The target is 2,3-dihydroxy-2,3-dihydro-phenylpropionate dehydrogenase from Enterobacteriaceae.

Target sequence: MSDLHNESIFITGGGSGLGLALVERFIEEGAQVATLELSAAKVASLRQRFGEHILAVEGNVTCYADYQRAVDQILTRSGKLDCFIGNAGIWDHNASLVNTPAERLETGFHELFNVNVLGYLLGAKACAPALIASEGSMIFTLSMADISSSTLTGA

Starting binder, a nanobody numbered sequentially along its chain: DVQLVESGGGLVQAGGSLGLSCAASGTDISFFPMGWYRQAPGKQREMVATSRRRRPTEYADSAKGRFTISRDNAKNTVYLQMNSLKPEDTAVYYCNYLKVVPGRGLKNYWGQGTQVTVSS

Structure prediction before any mutation:
């Protein structure tokens, strides 16, 4: 049963974690999936694993031009975009709050904030013309609740 | 290259009916909104009906209850059935298609129009 047949889905950060799980599930359900991923290694892994079922684009979610390039490739391949999922910006969960200097926390927050907030805004802006035309949707993941007690108390 | 070709216009008596069609090529119309607009002499072009992919069909107040828009995705064609026609419906009727184009963004496509004349 192919619940997402012919749906064109663009998800950021599809190379690991929740993003990868979503990519796998969407492909299983018949969707045409694309992702913007910073890591060349993750892009290579996605292409090797999923072949032509994925359009993996190497790029930075804080760079508008990278989004534009990804959307153009999606439109060339699929003719439309039905859904944008802003998902990049997963917390770096290997840091201990108690043992991390305050200035490193501030630096880390700005890096995560740029990925989480700016990346979502740039993605939304780049995808908006395509989503307006297809009457599609936008989804933004909020995975900050995955900070574990071991992350907060030490690790 | 997207092309839209309207047909079905002509002269009809008031109270009569007329069916318009718009055949599209170079695109799959099932993914994007399509609609009918009209322009009477000396007036601005106005929306008549818009068939949407995921939202309810829209009609201008002047068309509600008399006009019906429909699609045949297999023929890549959109239709406008016009009933209970009035002299005020006299206009050039245009097919409209809105598509996103790589590198260009949103682009409106228009047909050349087909004349509808309603005589009293």
């Amino acid at each position: 049963m192919s619940d997402l047949h012919n749906e064109s889905i663009f998800i950021t950060g599809g190379g690991s974690g929740l993003g990868l799980a979503l990519v796998e599930r969407f492909i299983e359900e018949g969707a045409q999936v694309a992702t913007l991923e910073l890591s060349a290694a993750k892009v290579a892994s996605l292409r090797q694993r999923f072949g032509e079922h994925i359009l993996a684009v190497e790029g930075n979610v804080t760079c508008y031009a990278d989004y534009q390039r990804a959307v153009d490739q999606i439109l060339t391949r699929s003719g439309k975009l039905d859904c944008f999922i802003g998902n990049a910006g997963i917390w770096d969960h290997n840091a201990s709050l108690v043992n991390t200097p305050a200035e490193r926390l501030e630096t880390g927050f700005h890096e995560l904030f740029n990925v989480n907030v700016l990346g979502y805004l740039l993605g939304a802006k780049a995808c908006a013309p395509a989503l307006i035309a297809s009457e599609g949707s936008m989804i933004f993941t909020l995975s900050m609740a995955d900070i574990s007690s071991s992350t907060l108390t030490g690790a | 290259d997207v092309q839209l070709v309207e047909s079905g216009g002509g002269l009809v008596q008031a109270g009569g009916s007329l069916g318009l069609s718009c055949a599209a090529s170079g695109t799959d119309i099932s993914f994007f909104p399509m609609g009918w607009y009209r322009q009477a002499p000396g007036k601005q072009r106005e929306m008549v009906a818009t068939s949407r992919r995921r939202r309810p069909t829209e009609y201008a107040d002047s068309a509600k209850g008399r006009f019906t828009i429909s699609r045949d995705n297999a023929k890549n064609t959109v239709y406008l059935q016009m009933n209970s026609l009035k002299p005020e419906d006299t206009a050039v009727y245009y097919c409209n298609y809105l598509k996103v184009v790589p590198g260009r963004g949103l682009k409106n496509y228009w047909g050349q129009g087909t004349q509808v004349t309603v005589s009293s």

Nothing here is measured in a lab: structures and outcomes alike are computed predictions.

## Step 1: V100L

Is V100L a gain, a loss or a wash? A large predicted loss, so the starting design stays. Val100, in the binder's CDR3 loop, rests against the target's helical residues Leu75, Pro129, Ala130 and Ala133. With leucine, the binder cannot be placed reliably. Both side chains are hydrophobic, which suggests that leucine is simply too big.

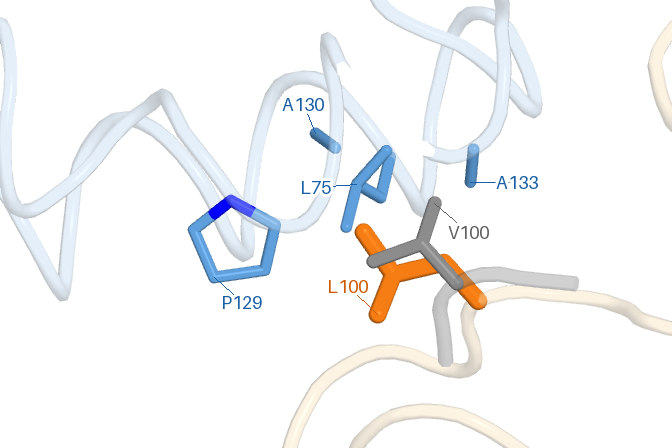
V100L, with the old side chain gray, the new one orange, and target residues Leu75, Pro129, Ala130 and Ala133 blue. Throughout, dashed lines are the polar contacts of just the one model drawn; the text goes by what most predictions agree on, which may be fewer bonds.

## Step 2: Changes in all three loops

Would a variant with F32T, R52V, R55W and P102E bind less well than the starting design? Yes, it is predicted to bind far less well, and it is dropped. Beforehand, the binder's Phe32 touches target Lys80 and Ala133, both arginines meet target Glu135, and Pro102 lies against target Asp72 and Leu75. The variant has no dependable structure. A glutamate near Asp72 might be repelled, but no single change can be blamed.

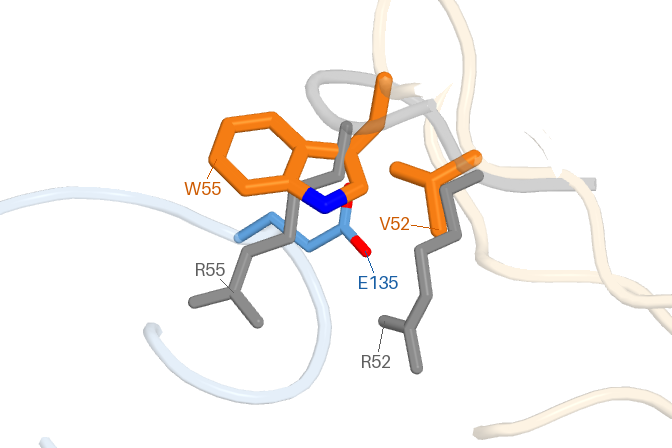
R55W and R52V beside target Glu135, with the variant laid onto the earlier design's pose.

## Step 3: Three arginines and Leu106

Do R52L, R53Q, R54T and L106E strengthen the binder's hold? No, predicted binding gets much weaker, and none is kept. The three CDR2 arginines form salt bridges to acidic target loops: Arg52 to Glu135, Arg53 to Asp82, and Arg54 to Glu7 and Asp82. The variant removes these positive charges and puts a negative one where Leu106 meets the target's nonpolar Pro129 and Ala133. Either could explain why no convincing complex emerges.

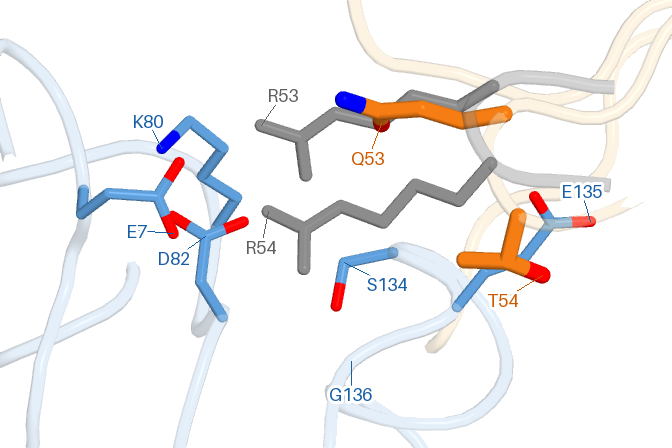
R53Q and R54T on the earlier design's pose, near target Glu7, Asp82 and Glu135.

## Step 4: V100A

What happens when the binder carries V100A? Predicted binding improves, making this the best design so far. Alanine keeps valine's contacts with target Leu75 and Ala130 and gives up Pro129 and Ala133. With alanine ahead of valine and leucine far behind, the likely lesson is that space is tight here, and a comfortable fit matters more than extra contacts.

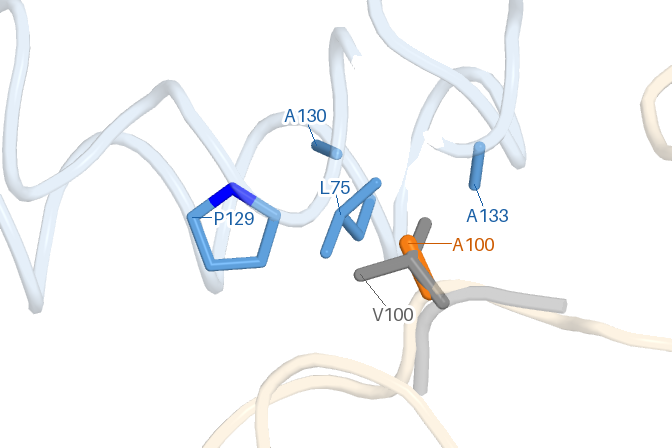
V100A among target Leu75, Pro129, Ala130 and Ala133.

## Step 5: R54W

What does R54W do to binding? It sharply weakens modelled binding, so Arg54 stays. This binder arginine pairs with target Glu7 and Asp82, while lying against Glu135 and making a backbone hydrogen bond to it. Tryptophan leaves the binder without a reliable placement, probably because its bulky, neutral ring cannot stand in for a positive charge between acids.

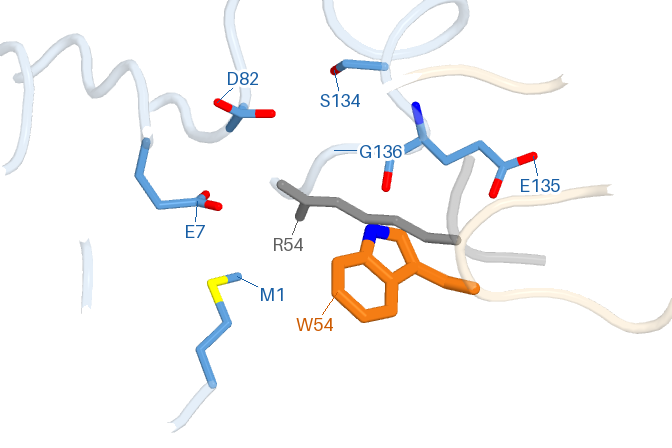
R54W near target Glu7, Asp82 and Glu135.

## Step 6: R55N

Does R55N come out as a gain, a loss or a wash? A predicted wash, and it is not carried forward. Like the binder's Arg55, asparagine touches target Glu135 and makes a backbone hydrogen bond to it. It adds another hydrogen bond there, while the binder's Phe31 loses contact with target Gly79. The charge at position 55 appears dispensable.

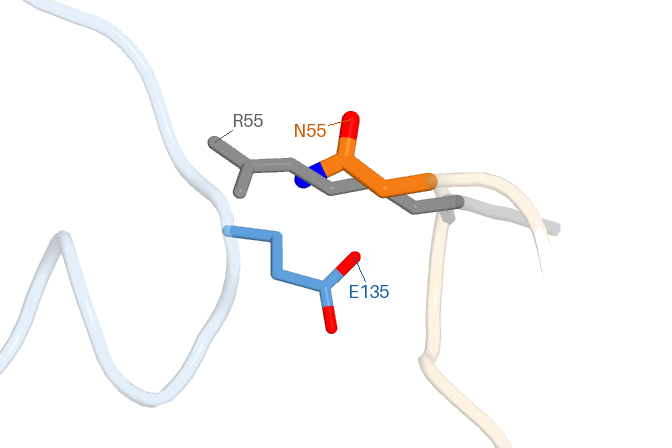
R55N beside target Glu135.

## Step 7: F32Y

Would the F32Y variant bind less well than the best design so far? No, it is predicted to bind better, and Tyr32 is kept alongside Ala100. This CDR1 ring still lies against target Lys80, Ala133 and Ser134, and now also touches Gly79 and hydrogen bonds to its backbone. The added hydroxyl seems to secure a polar partner without sacrificing the ring's packing.

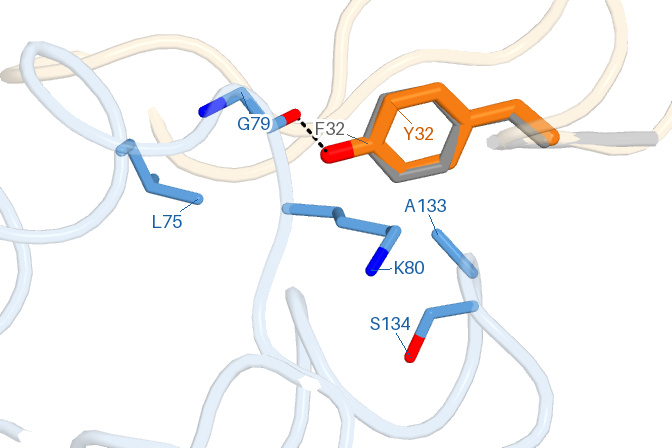
F32Y with target Gly79, Lys80, Ala133 and Ser134.

## Step 8: P102I

Does P102I tighten the hold on the target? No, computed binding gets weaker, and proline stays. The binder's Pro102 touches target Asp72 and Leu75, whereas isoleucine here reaches only Asp72. Elsewhere, the binder's Arg104 picks up target Gln68, and its Arg53 stops packing against target Lys80. Losing the hydrophobic contact with Leu75 is a plausible cost, though these other shifts may contribute.

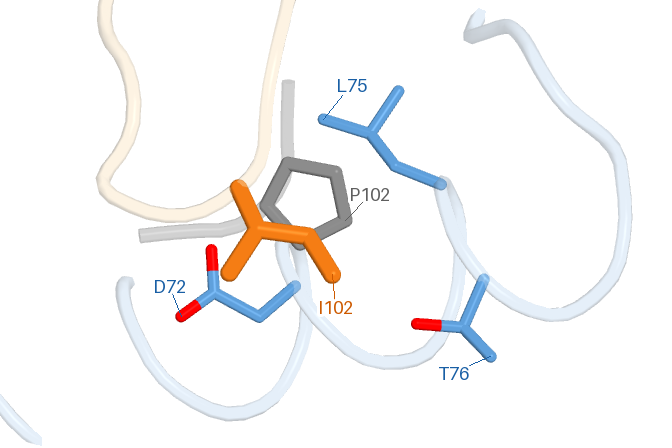
P102I beside target Asp72, Leu75 and Thr76.

## Step 9: P102Q

What becomes of binding with P102Q? It is expected to deteriorate greatly, so the change is discarded. Glutamine keeps the contact with target Asp72 and gains a hydrogen bond to Thr76, but it too loses Leu75. A polar bond is apparently a poor trade for nonpolar packing on this helix.

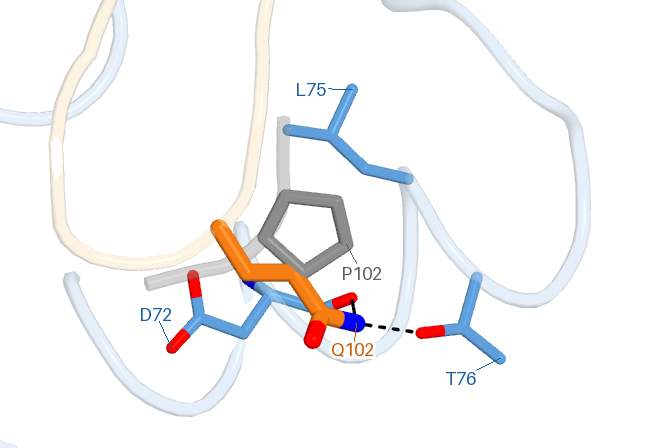
P102Q beside target Asp72, Leu75 and Thr76.

## Step 10: Aromatic exchanges

What do F31Y, Y32L, R52Y and L106F do together? They weaken predicted binding severely, and all are set aside. Leucine cannot make the hydrogen bond from the binder's Tyr32 to target Gly79. The other changes alter the binder's contacts with the target at Gly79 and Lys80 (Phe31), Glu135 (Arg52) and Pro129 (Leu106). The variant has no trustworthy structure, and the individual effects cannot be separated.

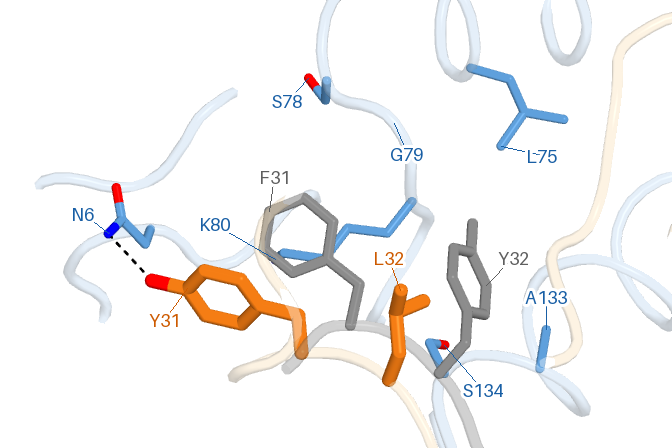
F31Y and Y32L near target Gly79, Lys80, Ala133 and Ser134.

## Step 11: CDR2 and position 106

Taken together, are R53N, R54F, R55Q and L106Y a gain, a loss or a wash? A heavy predicted loss, leaving the best design so far unchanged. The binder gives up the arginines that pair with target Glu7 and Asp82, gains a larger side chain near target Pro129, and finds no clear placement. The missing salt bridges are a reasonable suspect given R54W, but this step does not isolate them.

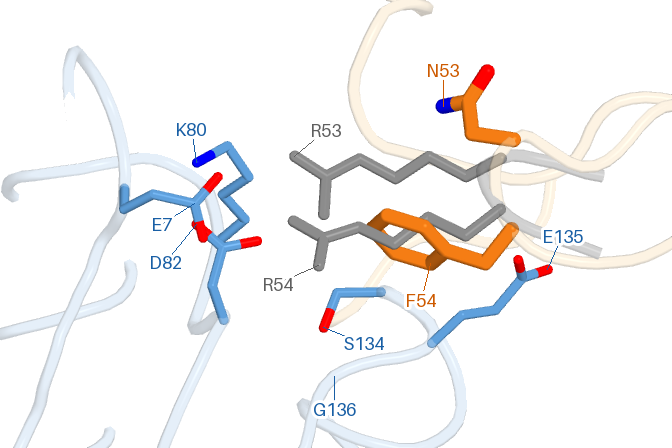
R54F and R53N on the earlier design's pose, near target Glu7, Asp82 and Glu135.

## Step 12: Changes along CDR3

Would a variant with L98R, P102I, R104Y and L106I bind less well? No, it is predicted to bind better, and all four changes enter the best design so far. Where the binder's Arg104 has no lasting contact, Tyr104 lies against target Lys125, Ala126 and Pro129 and hydrogen bonds to both the backbone and side chain of Lys125. Ile106 extends leucine's contact with target Pro129 to Ile132 and Ala133. Arg98 only grazes Ala133, replacing a leucine with no steady partner.

The binder's Ile102, unfavorable on its own, now touches both Asp72 and Leu75 on the target. Its fit seems to depend on the rest of the loop, and the gain belongs to the combination.

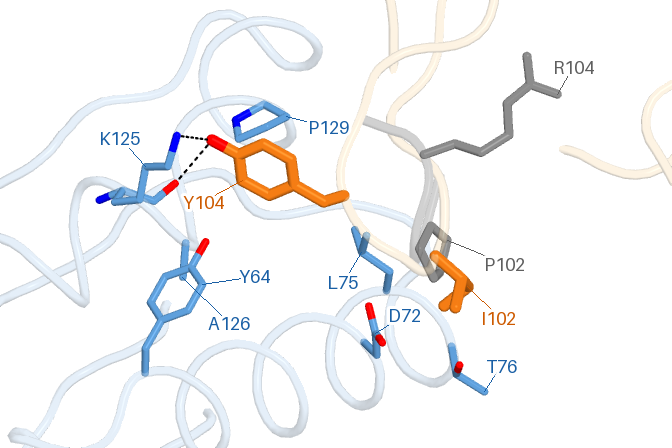
R104Y and P102I, with the old binder laid onto the new pose, near target Asp72, Leu75, Lys125, Ala126 and Pro129.

## Step 13: Y104F

Does Y104F strengthen the binder's grip? No, modelled binding weakens, so Tyr104 stays. Phenylalanine lacks only the hydroxyl, yet it loses both the hydrogen bonds to target Lys125 and the steady packing against Lys125, Ala126 and Pro129. The hydroxyl probably holds the ring in place on the helix.

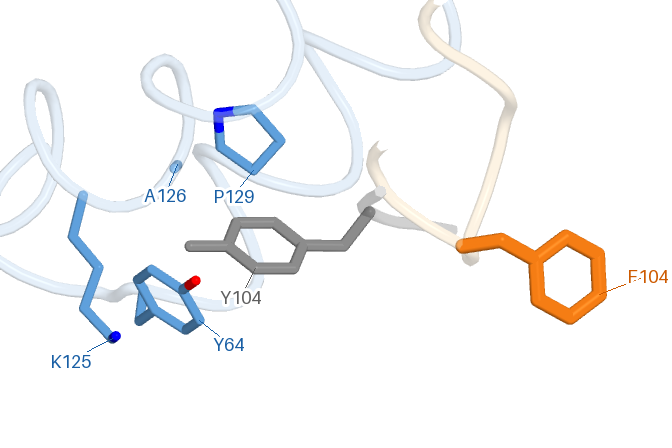
Y104F with target Tyr64, Lys125, Ala126 and Pro129.

## Step 14: R52W

What happens to binding with R52W? It is predicted to stay about level, and Arg52 is retained. Tryptophan still rests against target Glu135 but cannot form arginine's salt bridge. Either that bridge adds little, or the ring's packing makes up for it.

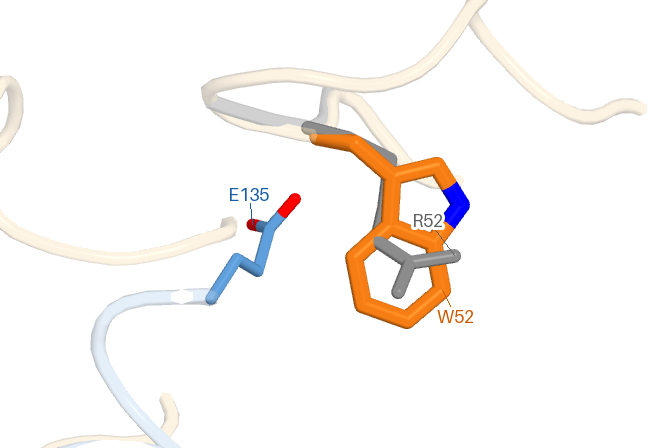
R52W beside target Glu135.

## Step 15: Positions 31, 54, 55 and 105

What is the effect of F31Y, R54S, R55Y and G105R? Predicted binding falls steeply, and none is adopted. Serine removes the binder's Arg54 salt bridges to target Glu7 and Asp82. Of the other replaced residues, Phe31 lies against target Gly79 and Lys80, Arg55 brushes Glu135, and Gly105 skims Pro129, where arginine might crowd the loop. No reliable complex is modelled, so the cause stays open, although every variant lacking Arg54 fares similarly.

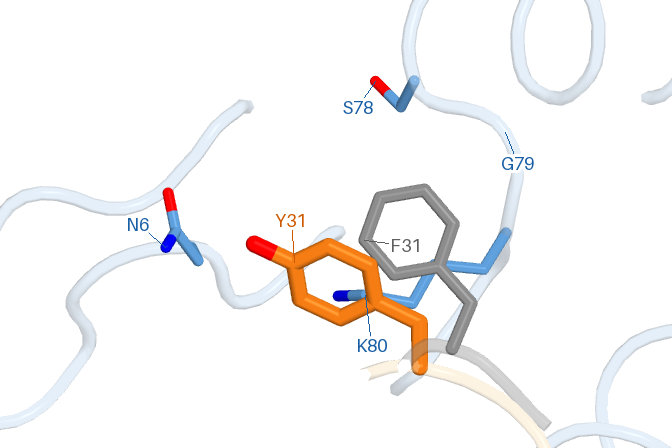
F31Y on the earlier design's pose, near target Asn6, Ser78, Gly79 and Lys80.

## Step 16: R52G

And R52G: gain, loss or wash? A computed wash, so Arg52 again stays. Glycine loses the salt bridge and nearly all contact with target Glu135. Nearby, the binder's Arg55 regains a backbone hydrogen bond to Glu135, and its Arg53 shifts its packing from target Ser134 to Lys80. Since both tryptophan and glycine are tolerated, this design seems to depend little on side chain 52.

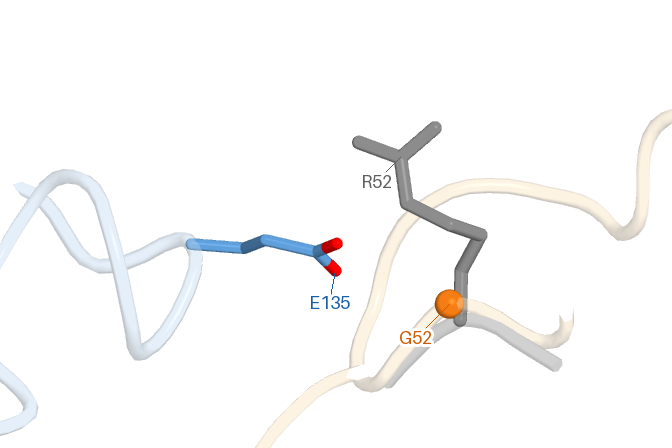
R52G beside target Glu135.

## The resulting design

Which design comes out best overall? The one from step 12, carrying F32Y, L98R, V100A, P102I, R104Y and L106I. It is predicted to bind far better than the start, and its interface is modelled with confidence.

Final sequence: DVQLVESGGGLVQAGGSLGLSCAASGTDISFYPMGWYRQAPGKQREMVATSRRRRPTEYADSAKGRFTISRDNAKNTVYLQMNSLKPEDTAVYYCNYRKAVIGYGIKNYWGQGTQVTVSS

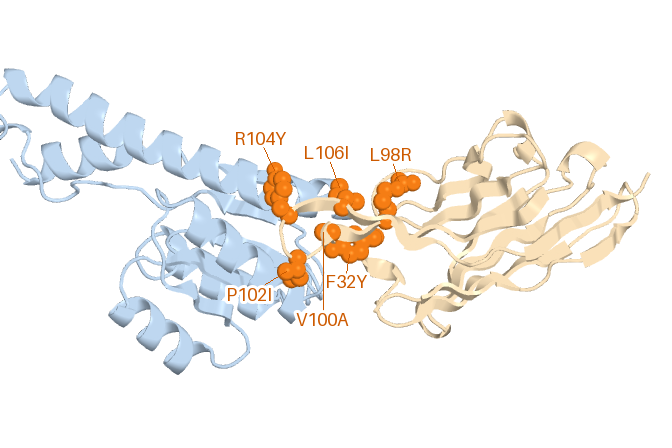
The whole final complex, with the target pale blue, the binder pale orange, and side chains that differ from the start as orange spheres.

What does this target want from a binder? Along its helices, the predictions favor a closely fitted CDR3. That means a small alanine at 100 against target Leu75 and Ala130, a nonpolar residue at 102 that reaches Leu75, and a tyrosine at 104 whose hydroxyl bonds to target Lys125. The binder's Gly103 makes a backbone hydrogen bond to target Asp72, and its Ile106 covers Pro129, Ile132 and Ala133, though neither is tested alone.

At the target's loops, the predictions favor a tyrosine at binder position 32 to reach the Gly79 backbone, and an arginine at 54 to pair with Glu7 and Asp82. The binder's Arg53 also pairs with Asp82, but is only ever changed in groups. Positions 52 and 55 look more forgiving.

The predictions argue against extra bulk at 100, a polar residue at 102, removing either tyrosine's hydroxyl at 32 or 104, and giving up the positive charge at 54.